The target was non-specific lipid-transfer protein 2 from Arabidopsis thaliana: LMSCGTVNGNLAGCIAYLTRGAPLTQGCCNGVTNLKNMASTTPDRQQACRCLQSAAKAVGPGLNTARAAGLPSACKVNIPYKISASTNCNTVR

The starting binder was a nanobody, numbered sequentially along its chain: QLQLVESGGGLVQAGGSMRLSCAASRNVAFLAVGWHRQAPGKQRELVAKIFLSYTYYADSVKGRFTISRDNTKNTVYLQMNSLKVEDTAVYYCAAFDFDEDPTYWGQGTQVTVSS

Modelled complex:
Amino acid sequence: LMSCGTVNGNLAGCIAYLTRGAPLTQGCCNGVTNLKNMASTTPDRQQACRCLQSAAKAVGPGLNTARAAGLPSACKVNIPYKISASTNCNTVR
Amino acid sequence: QLQLVESGGGLVQAGGSMRLSCAASRNVAFLAVGWHRQAPGKQRELVAKIFLSYTYYADSVKGRFTISRDNTKNTVYLQMNSLKVEDTAVYYCAAFDFDEDPTYWGQGTQVTVSS
Repeated sequence: LMSCGTVNGNLAGCIAYLTRGAPLTQGCCNGVTNLKNMASTTPDRQQACRCLQSAAKAVGPGLNTARAAGLPSACKVNIPYKISASTNCNTVR
Repeated sequence: QLQLVESGGGLVQAGGSMRLSCAASRNVAFLAVGWHRQAPGKQRELVAKIFLSYTYYADSVKGRFTISRDNTKNTVYLQMNSLKVEDTAVYYCAAFDFDEDPTYWGQGTQVTVSS
């Protein structure tokens, strides 16, 4: 049910933080919170994981991977699993 | 399901400028959209890409080409300045669906840079 368009729309405010070293903004963190809240079932969380990995690929070498991995913590959003390019999205519960 | 139509190509003298347009049949604001080019006898290569506020440029065009998007018109632009004979190619617009399903391609527009 969750589309990658929805995931990407919620990430839009985070791109400068993740790719250009800009400060983390409340707009970015609102998007992260929205994604957590919308991913209410295991299939939705697995789909969000796949969309995020595809977005990381679309950015490629321009992505600050440490900032990407630490984004939930930086926004104080409780995500009980690590979001990274190496996460097996099928294991996301 | 997504159609892309390029326009704006043609003949231009070296040192000149040209703007290409890629009109999409629906909103592409949350897709990755890129310009690729294929010169005679060469492989198609990515020239520039836009995804949200992120942009990428091939080294051969950095500082000369600018990609931009107007979401109210569902259109992505490639502004090409300081054109060189080596920029002669067919330019293709491509949009990437993040489910790793098909990349959508336009038909291409010819750019010819004369010395």

All structures and changes in binding described here were predicted, not measured.

## Mutant 1: positions 30 and 101

F30→Y and D101→E were tried together, and modelled binding held about steady. In the binder's CDR1 loop, tyrosine lay against target G5 and G9 as phenylalanine had, keeping the backbone hydrogen bond to target N8. Position 101, in CDR3, made no lasting contact with either side chain. Binder D99 gained a hydrogen bond to target Q47 without evident benefit, so the starting design remained the reference, the best design so far and the basis of the next mutant.

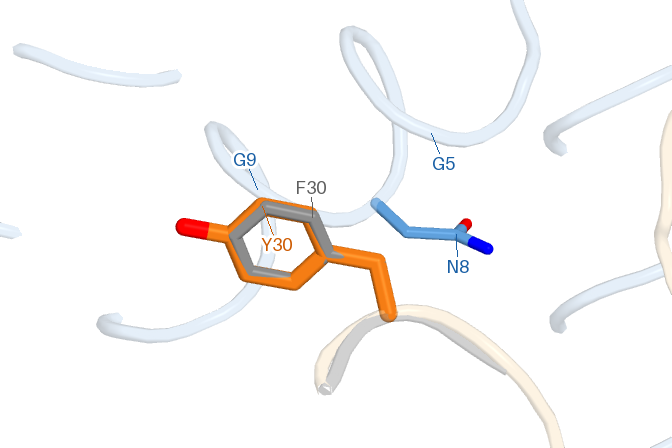
F30→Y beside target G5, N8 and G9, with the old side chain gray, the new one orange and target residues blue. These views use one predicted model apiece and draw its polar contacts as dashes; the description keeps to bonds found in a majority of the models.

## Mutant 2: positions 30 and 31

F30→Y with L31→D was expected to improve binding. Binder Y30 kept the old contacts and also packed against target N8, while position 31 had no steady partner before or after. Since the tyrosine had brought no gain in mutant 1, L31→D may have mattered, perhaps by replacing an unused hydrophobic group with one suited to water, but it was not tested alone. Both mutations entered the reference.

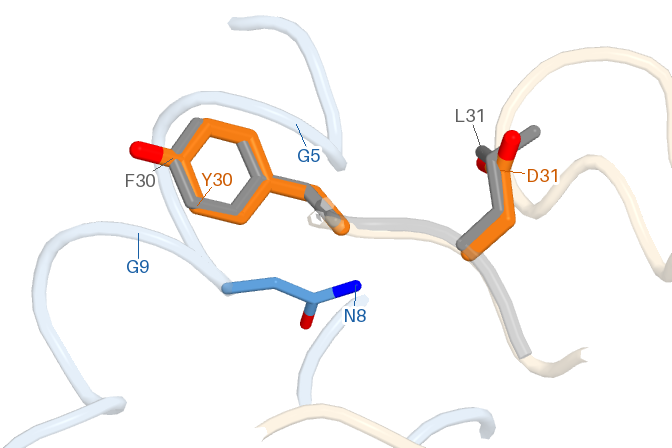
F30→Y and L31→D, with target G5, N8 and G9.

## Mutant 3: positions 30, 53 and 54

With Y30→Q, S53→Y and Y54→Q, the predicted interaction was strongly disfavoured. The binder could no longer be placed reliably, so its new contacts were unknown. In the reference, the backbone of CDR2 residue S53 had bonded to target R20, and its neighbour Y54 had covered target T19, V59 and G62. Losing two aromatic rings while adding bulk at position 53 plausibly spoiled the fit, though no single mutation could be blamed.

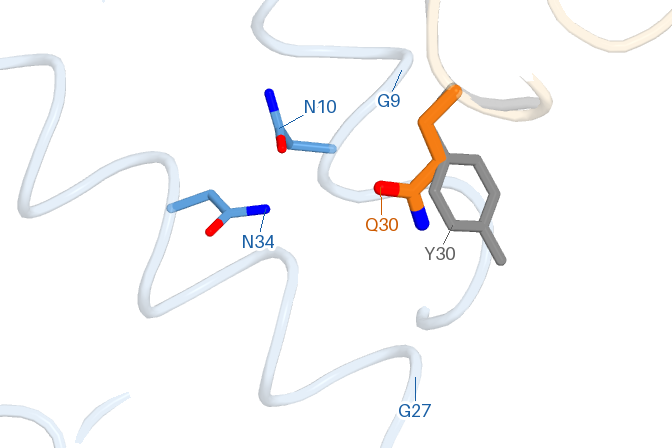
Y30→Q, with the old binder laid onto the new pose and target G9, N10, G27 and N34 drawn.

## Mutant 4: position 32

Compared with the reference, the binder carrying A32→L showed essentially no change in predicted affinity. Alanine in CDR1 had only grazed target A58, whereas the longer leucine packed against it. Binder S53 added a hydrogen bond to target R20, but binder F51 lost its own contact with A58, so one hydrophobic contact may simply have replaced another. The reference stayed as it was.

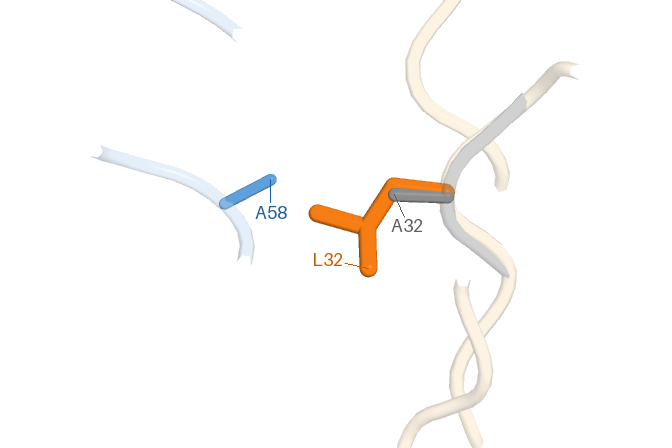
A32→L beside target A58.

## Mutant 5: positions 28, 32 and 100

For V28→I, A32→L and E100→A together, computed binding probably improved slightly. Binder L32 again reached target A58, while positions 28 and 100 had no stable contact before or after. Leucine alone had changed little, so the contacts did not settle where the small gain came from. All three mutations were carried forward.

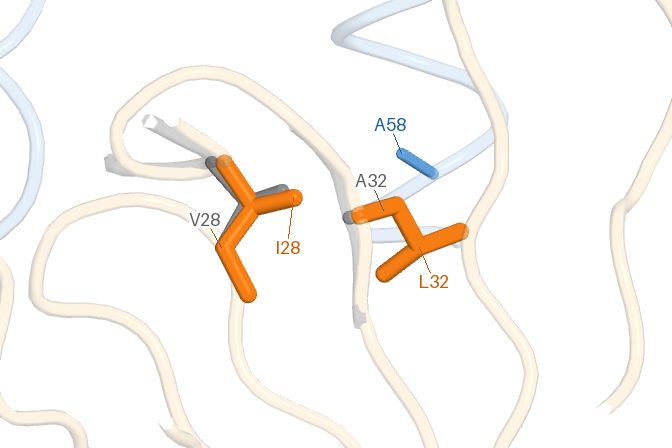
A32→L and V28→I, with target A58.

## Mutant 6: position 102

The prediction for P102→K was that binding went up. Neither proline nor lysine at this CDR3 position touched the target consistently, so contacts did not explain the gain. Proline restricts the backbone, and replacing it may have let the loop settle more comfortably. This mutant became the reference.

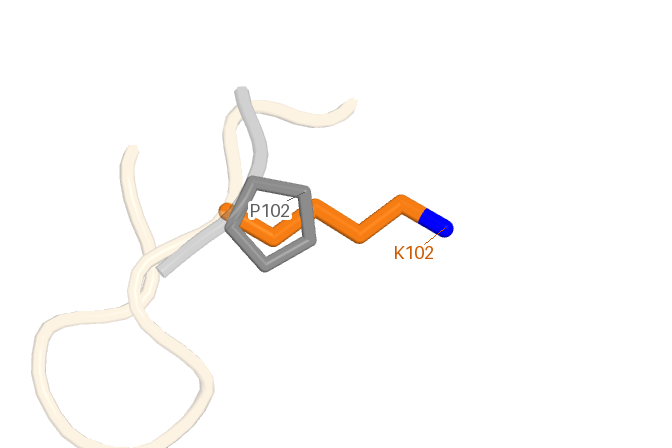
P102→K, with no target residue close enough to be drawn.

## Mutant 7: positions 30 and 51

Y30→H and F51→T were tried, and modelled binding dropped sharply. No dependable pose emerged. Binder Y30 had rested on target G5 and G9, and F51, in CDR2, had spanned target N8, A55 and V59. Threonine was probably too small and polar to bridge those helical residues, although the histidine could have contributed. Neither mutation was kept.

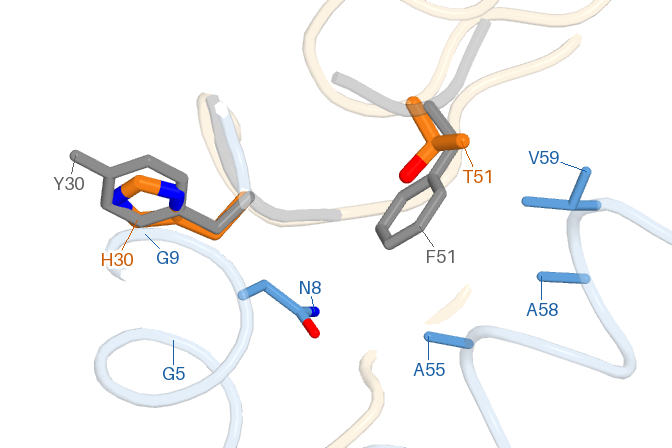
Y30→H and F51→T, with target G5, N8, G9, A55, A58 and V59.

## Mutant 8: positions 51, 54 and 98

The combination of F51→I, Y54→M and F98→M was expected to weaken binding greatly. Binder I51 merely brushed target A58 and V59, M54 lost target G62, and M98 in CDR3 lost target A58. Binder L52 also came away from target N8 and L11. All the replacements were hydrophobic, which suggested that this surface needed the breadth of an aromatic ring at one or more of these positions. The reference was retained.

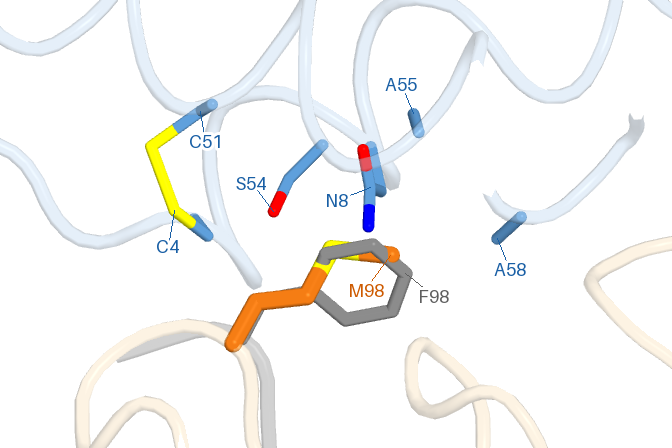
F98→M among target C4, N8, C51, S54, A55 and A58.

## Mutant 9: position 32

With L32→W, the modelled interaction was disfavoured. Tryptophan packed against target A58 just as leucine had, so the contacts alone did not explain the loss. Its large double ring found no additional partner and may have been awkward to accommodate there. Leucine stayed.

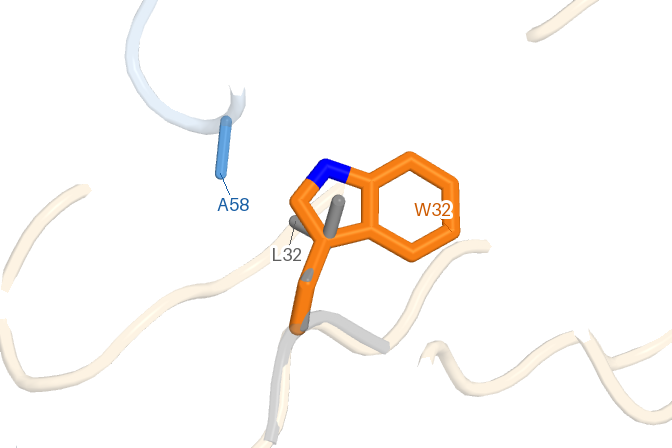
L32→W beside target A58.

## Mutant 10: positions 32, 49 and 54

Compared with the reference, the binder carrying L32→I, K49→V and Y54→H showed a large loss of predicted affinity. Binder I32 still met target A58, but valine could not replace the hydrogen bond from CDR2 residue K49 to that alanine's backbone. The smaller H54 kept target V59 while losing T19 and G62. Binder L52 and F98 also lost target L11 and A58, respectively, suggesting a broad loosening. The mutant was discarded.

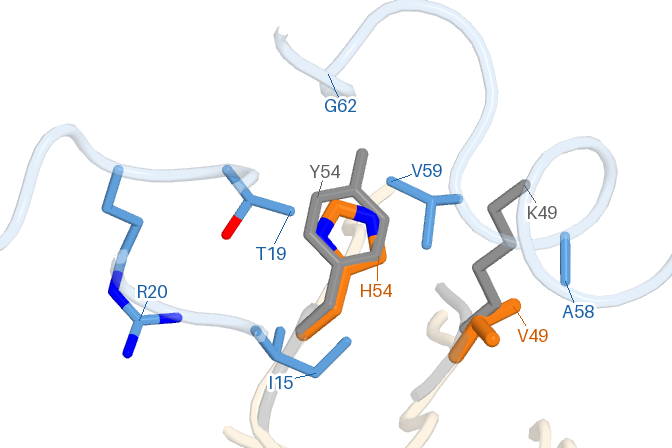
Y54→H and K49→V, with target I15, T19, R20, A58, V59 and G62.

## Mutant 11: positions 30, 32 and 100

For Y30→F, L32→P and A100→L, computed binding probably deteriorated. Binder positions 30 and 32 kept their contacts, and position 100 still had none. Elsewhere, binder L52 lost target L11, F98 traded target A58 for N8, and D99 bonded to target Q47. Proline might have distorted CDR1 and shifted its neighbours, but its effect was not isolated. The reference stood.

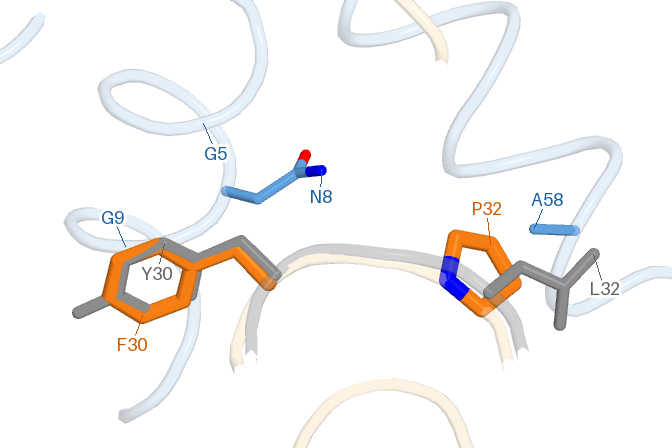
Y30→F and L32→P, with target G5, N8, G9 and A58.

## Mutant 12: positions 32 and 101

The prediction for L32→A with D101→E was that binding stayed roughly flat. Alanine again only skimmed target A58, and binder position 101 remained without a partner. As in mutant 4, the leucine's extra packing appeared to be worth little. Neither mutation was adopted.

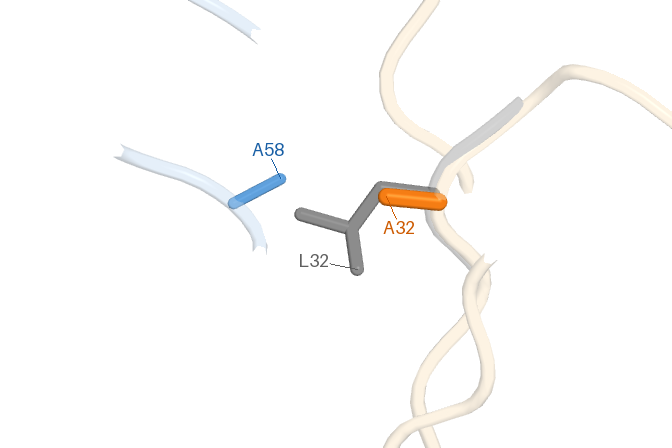
L32→A beside target A58.

## Mutant 13: position 51

F51→Y was tried, and modelled binding remained about level. Tyrosine preserved the packing on target N8, A55 and V59, added A58 and formed a hydrogen bond to N8. Meanwhile, binder L52 lost target A12 and binder F98 lost target A55. The site evidently tolerated a hydroxyl on the ring, with gains and losses perhaps cancelling. The reference kept phenylalanine.

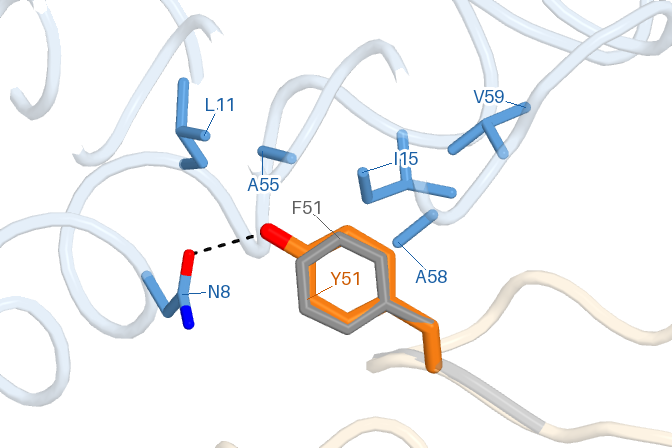
F51→Y among target N8, L11, I15, A55, A58 and V59.

## Mutant 14: positions 29, 30 and 53

Together, A29→G, Y30→A and S53→D were expected to weaken binding slightly. Binder D53 kept its backbone bond to target R20, added a salt bridge to it and packed on target I15. Binder A30 lost target G9, and position 29 stayed out of contact. A more flexible CDR1, or the cost of stripping water from the aspartate, may have outweighed the charge pairing. None of these mutations was carried forward.

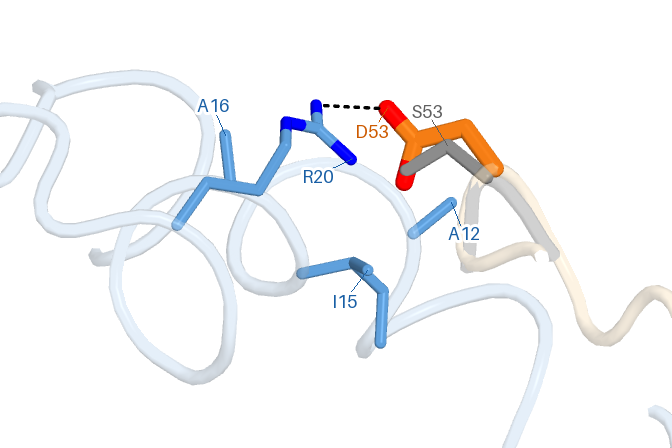
S53→D near target A12, I15, A16 and R20.

## Mutant 15: positions 31 and 102

With D31→G and K102→E, the predicted interaction was largely unaffected. Neither position engaged the target, though binder D99 gained a hydrogen bond to the backbone of target G5. Removing one charge and reversing another cost little, hinting that the earlier gains owed more to losing L31 and P102 than to adding particular charges. The reference was unchanged.

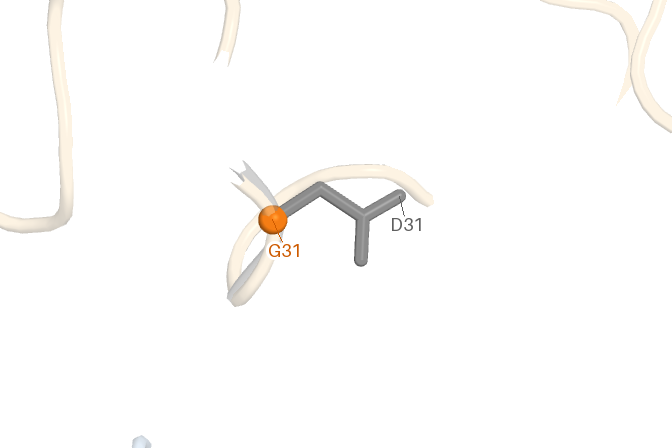
D31→G, with no target residue near enough to be drawn.

## Mutant 16: position 30

Compared with the reference, the binder carrying Y30→V showed about the same predicted affinity. Valine packed on target G5 and N8 instead of G5 and G9, and the backbone hydrogen bond to N8 survived. Binder S53 and D99 gained hydrogen bonds to target R20 and G5, respectively, while binder F98 lost target A55. A ring thus seemed dispensable at position 30, although the reference kept it.

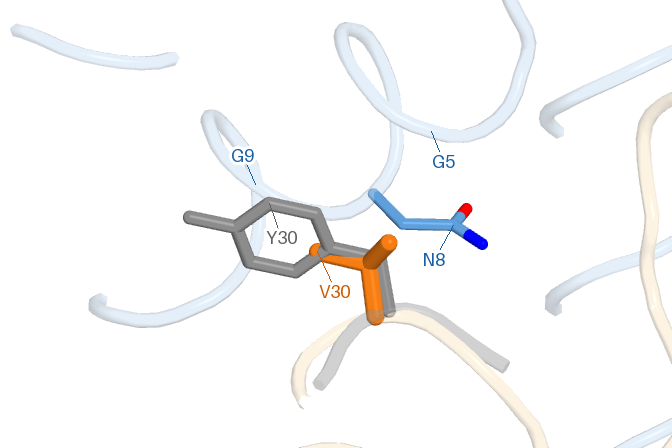
Y30→V beside target G5, N8 and G9.

## Mutant 17: positions 30 and 49

For Y30→T with K49→F, computed binding probably persisted unchanged. Threonine held on to target G5 and the backbone bond to N8. Binder F49 gave up the lysine's hydrogen bond and only grazed target A58 and V59. Binder D99 bonded to the backbone of target G5, and L52 lost target L11. The lysine therefore looked replaceable, which cast suspicion on Y54→H in mutant 10 without proving it responsible. The mutant was not adopted.

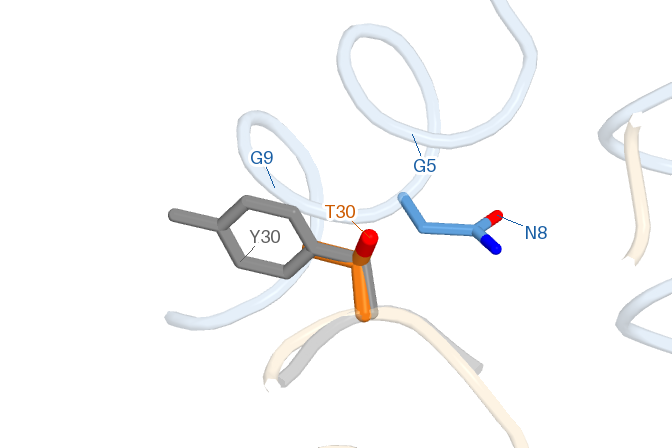
Y30→T beside target G5, N8 and G9.

## What the predictions favoured

The best design overall was mutant 6, predicted to bind far better than the start. It carried V28→I, F30→Y, L31→D, A32→L, E100→A and P102→K, and its interface was modelled with confidence.

Its sequence was: QLQLVESGGGLVQAGGSMRLSCAASRNIAYDLVGWHRQAPGKQRELVAKIFLSYTYYADSVKGRFTISRDNTKNTVYLQMNSLKVEDTAVYYCAAFDFDADKTYWGQGTQVTVSS

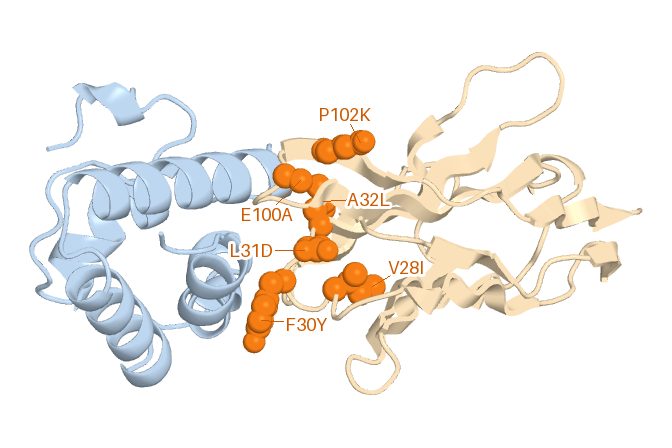
The final complex, with the target pale blue, the binder pale orange and side chains that differ from the start as orange spheres.

The predictions favoured broad aromatic side chains against a largely helical target surface rich in small residues. Binder F51 covered target N8, A55 and V59, binder Y54 covered T19, V59 and G62, and binder F98 covered C4, S54, A55 and A58. Tyrosine served about equally at position 51. Every large loss involved replacing F51 or Y54, though always alongside other mutations. Two binder residues were never varied: hydrophobic L52 lay along target N8, L11, A12 and I15, and D99 met target S3 and C4.

Binder positions 30 and 53 made backbone hydrogen bonds to target N8 and R20, respectively. Position 30 accepted aromatic residues, valine or threonine, while a salt bridge from position 53 brought no net gain in the combination tried. Position 49 tolerated phenylalanine, and position 32 suited alanine or leucine.

The clearest gains came with replacing binder L31 and P102, both outside the contacts. The predictions thus favoured preserving the aromatic core and adjusting the loops around it, while avoiding the loss of several rings at once, tryptophan at position 32 and possibly proline there too.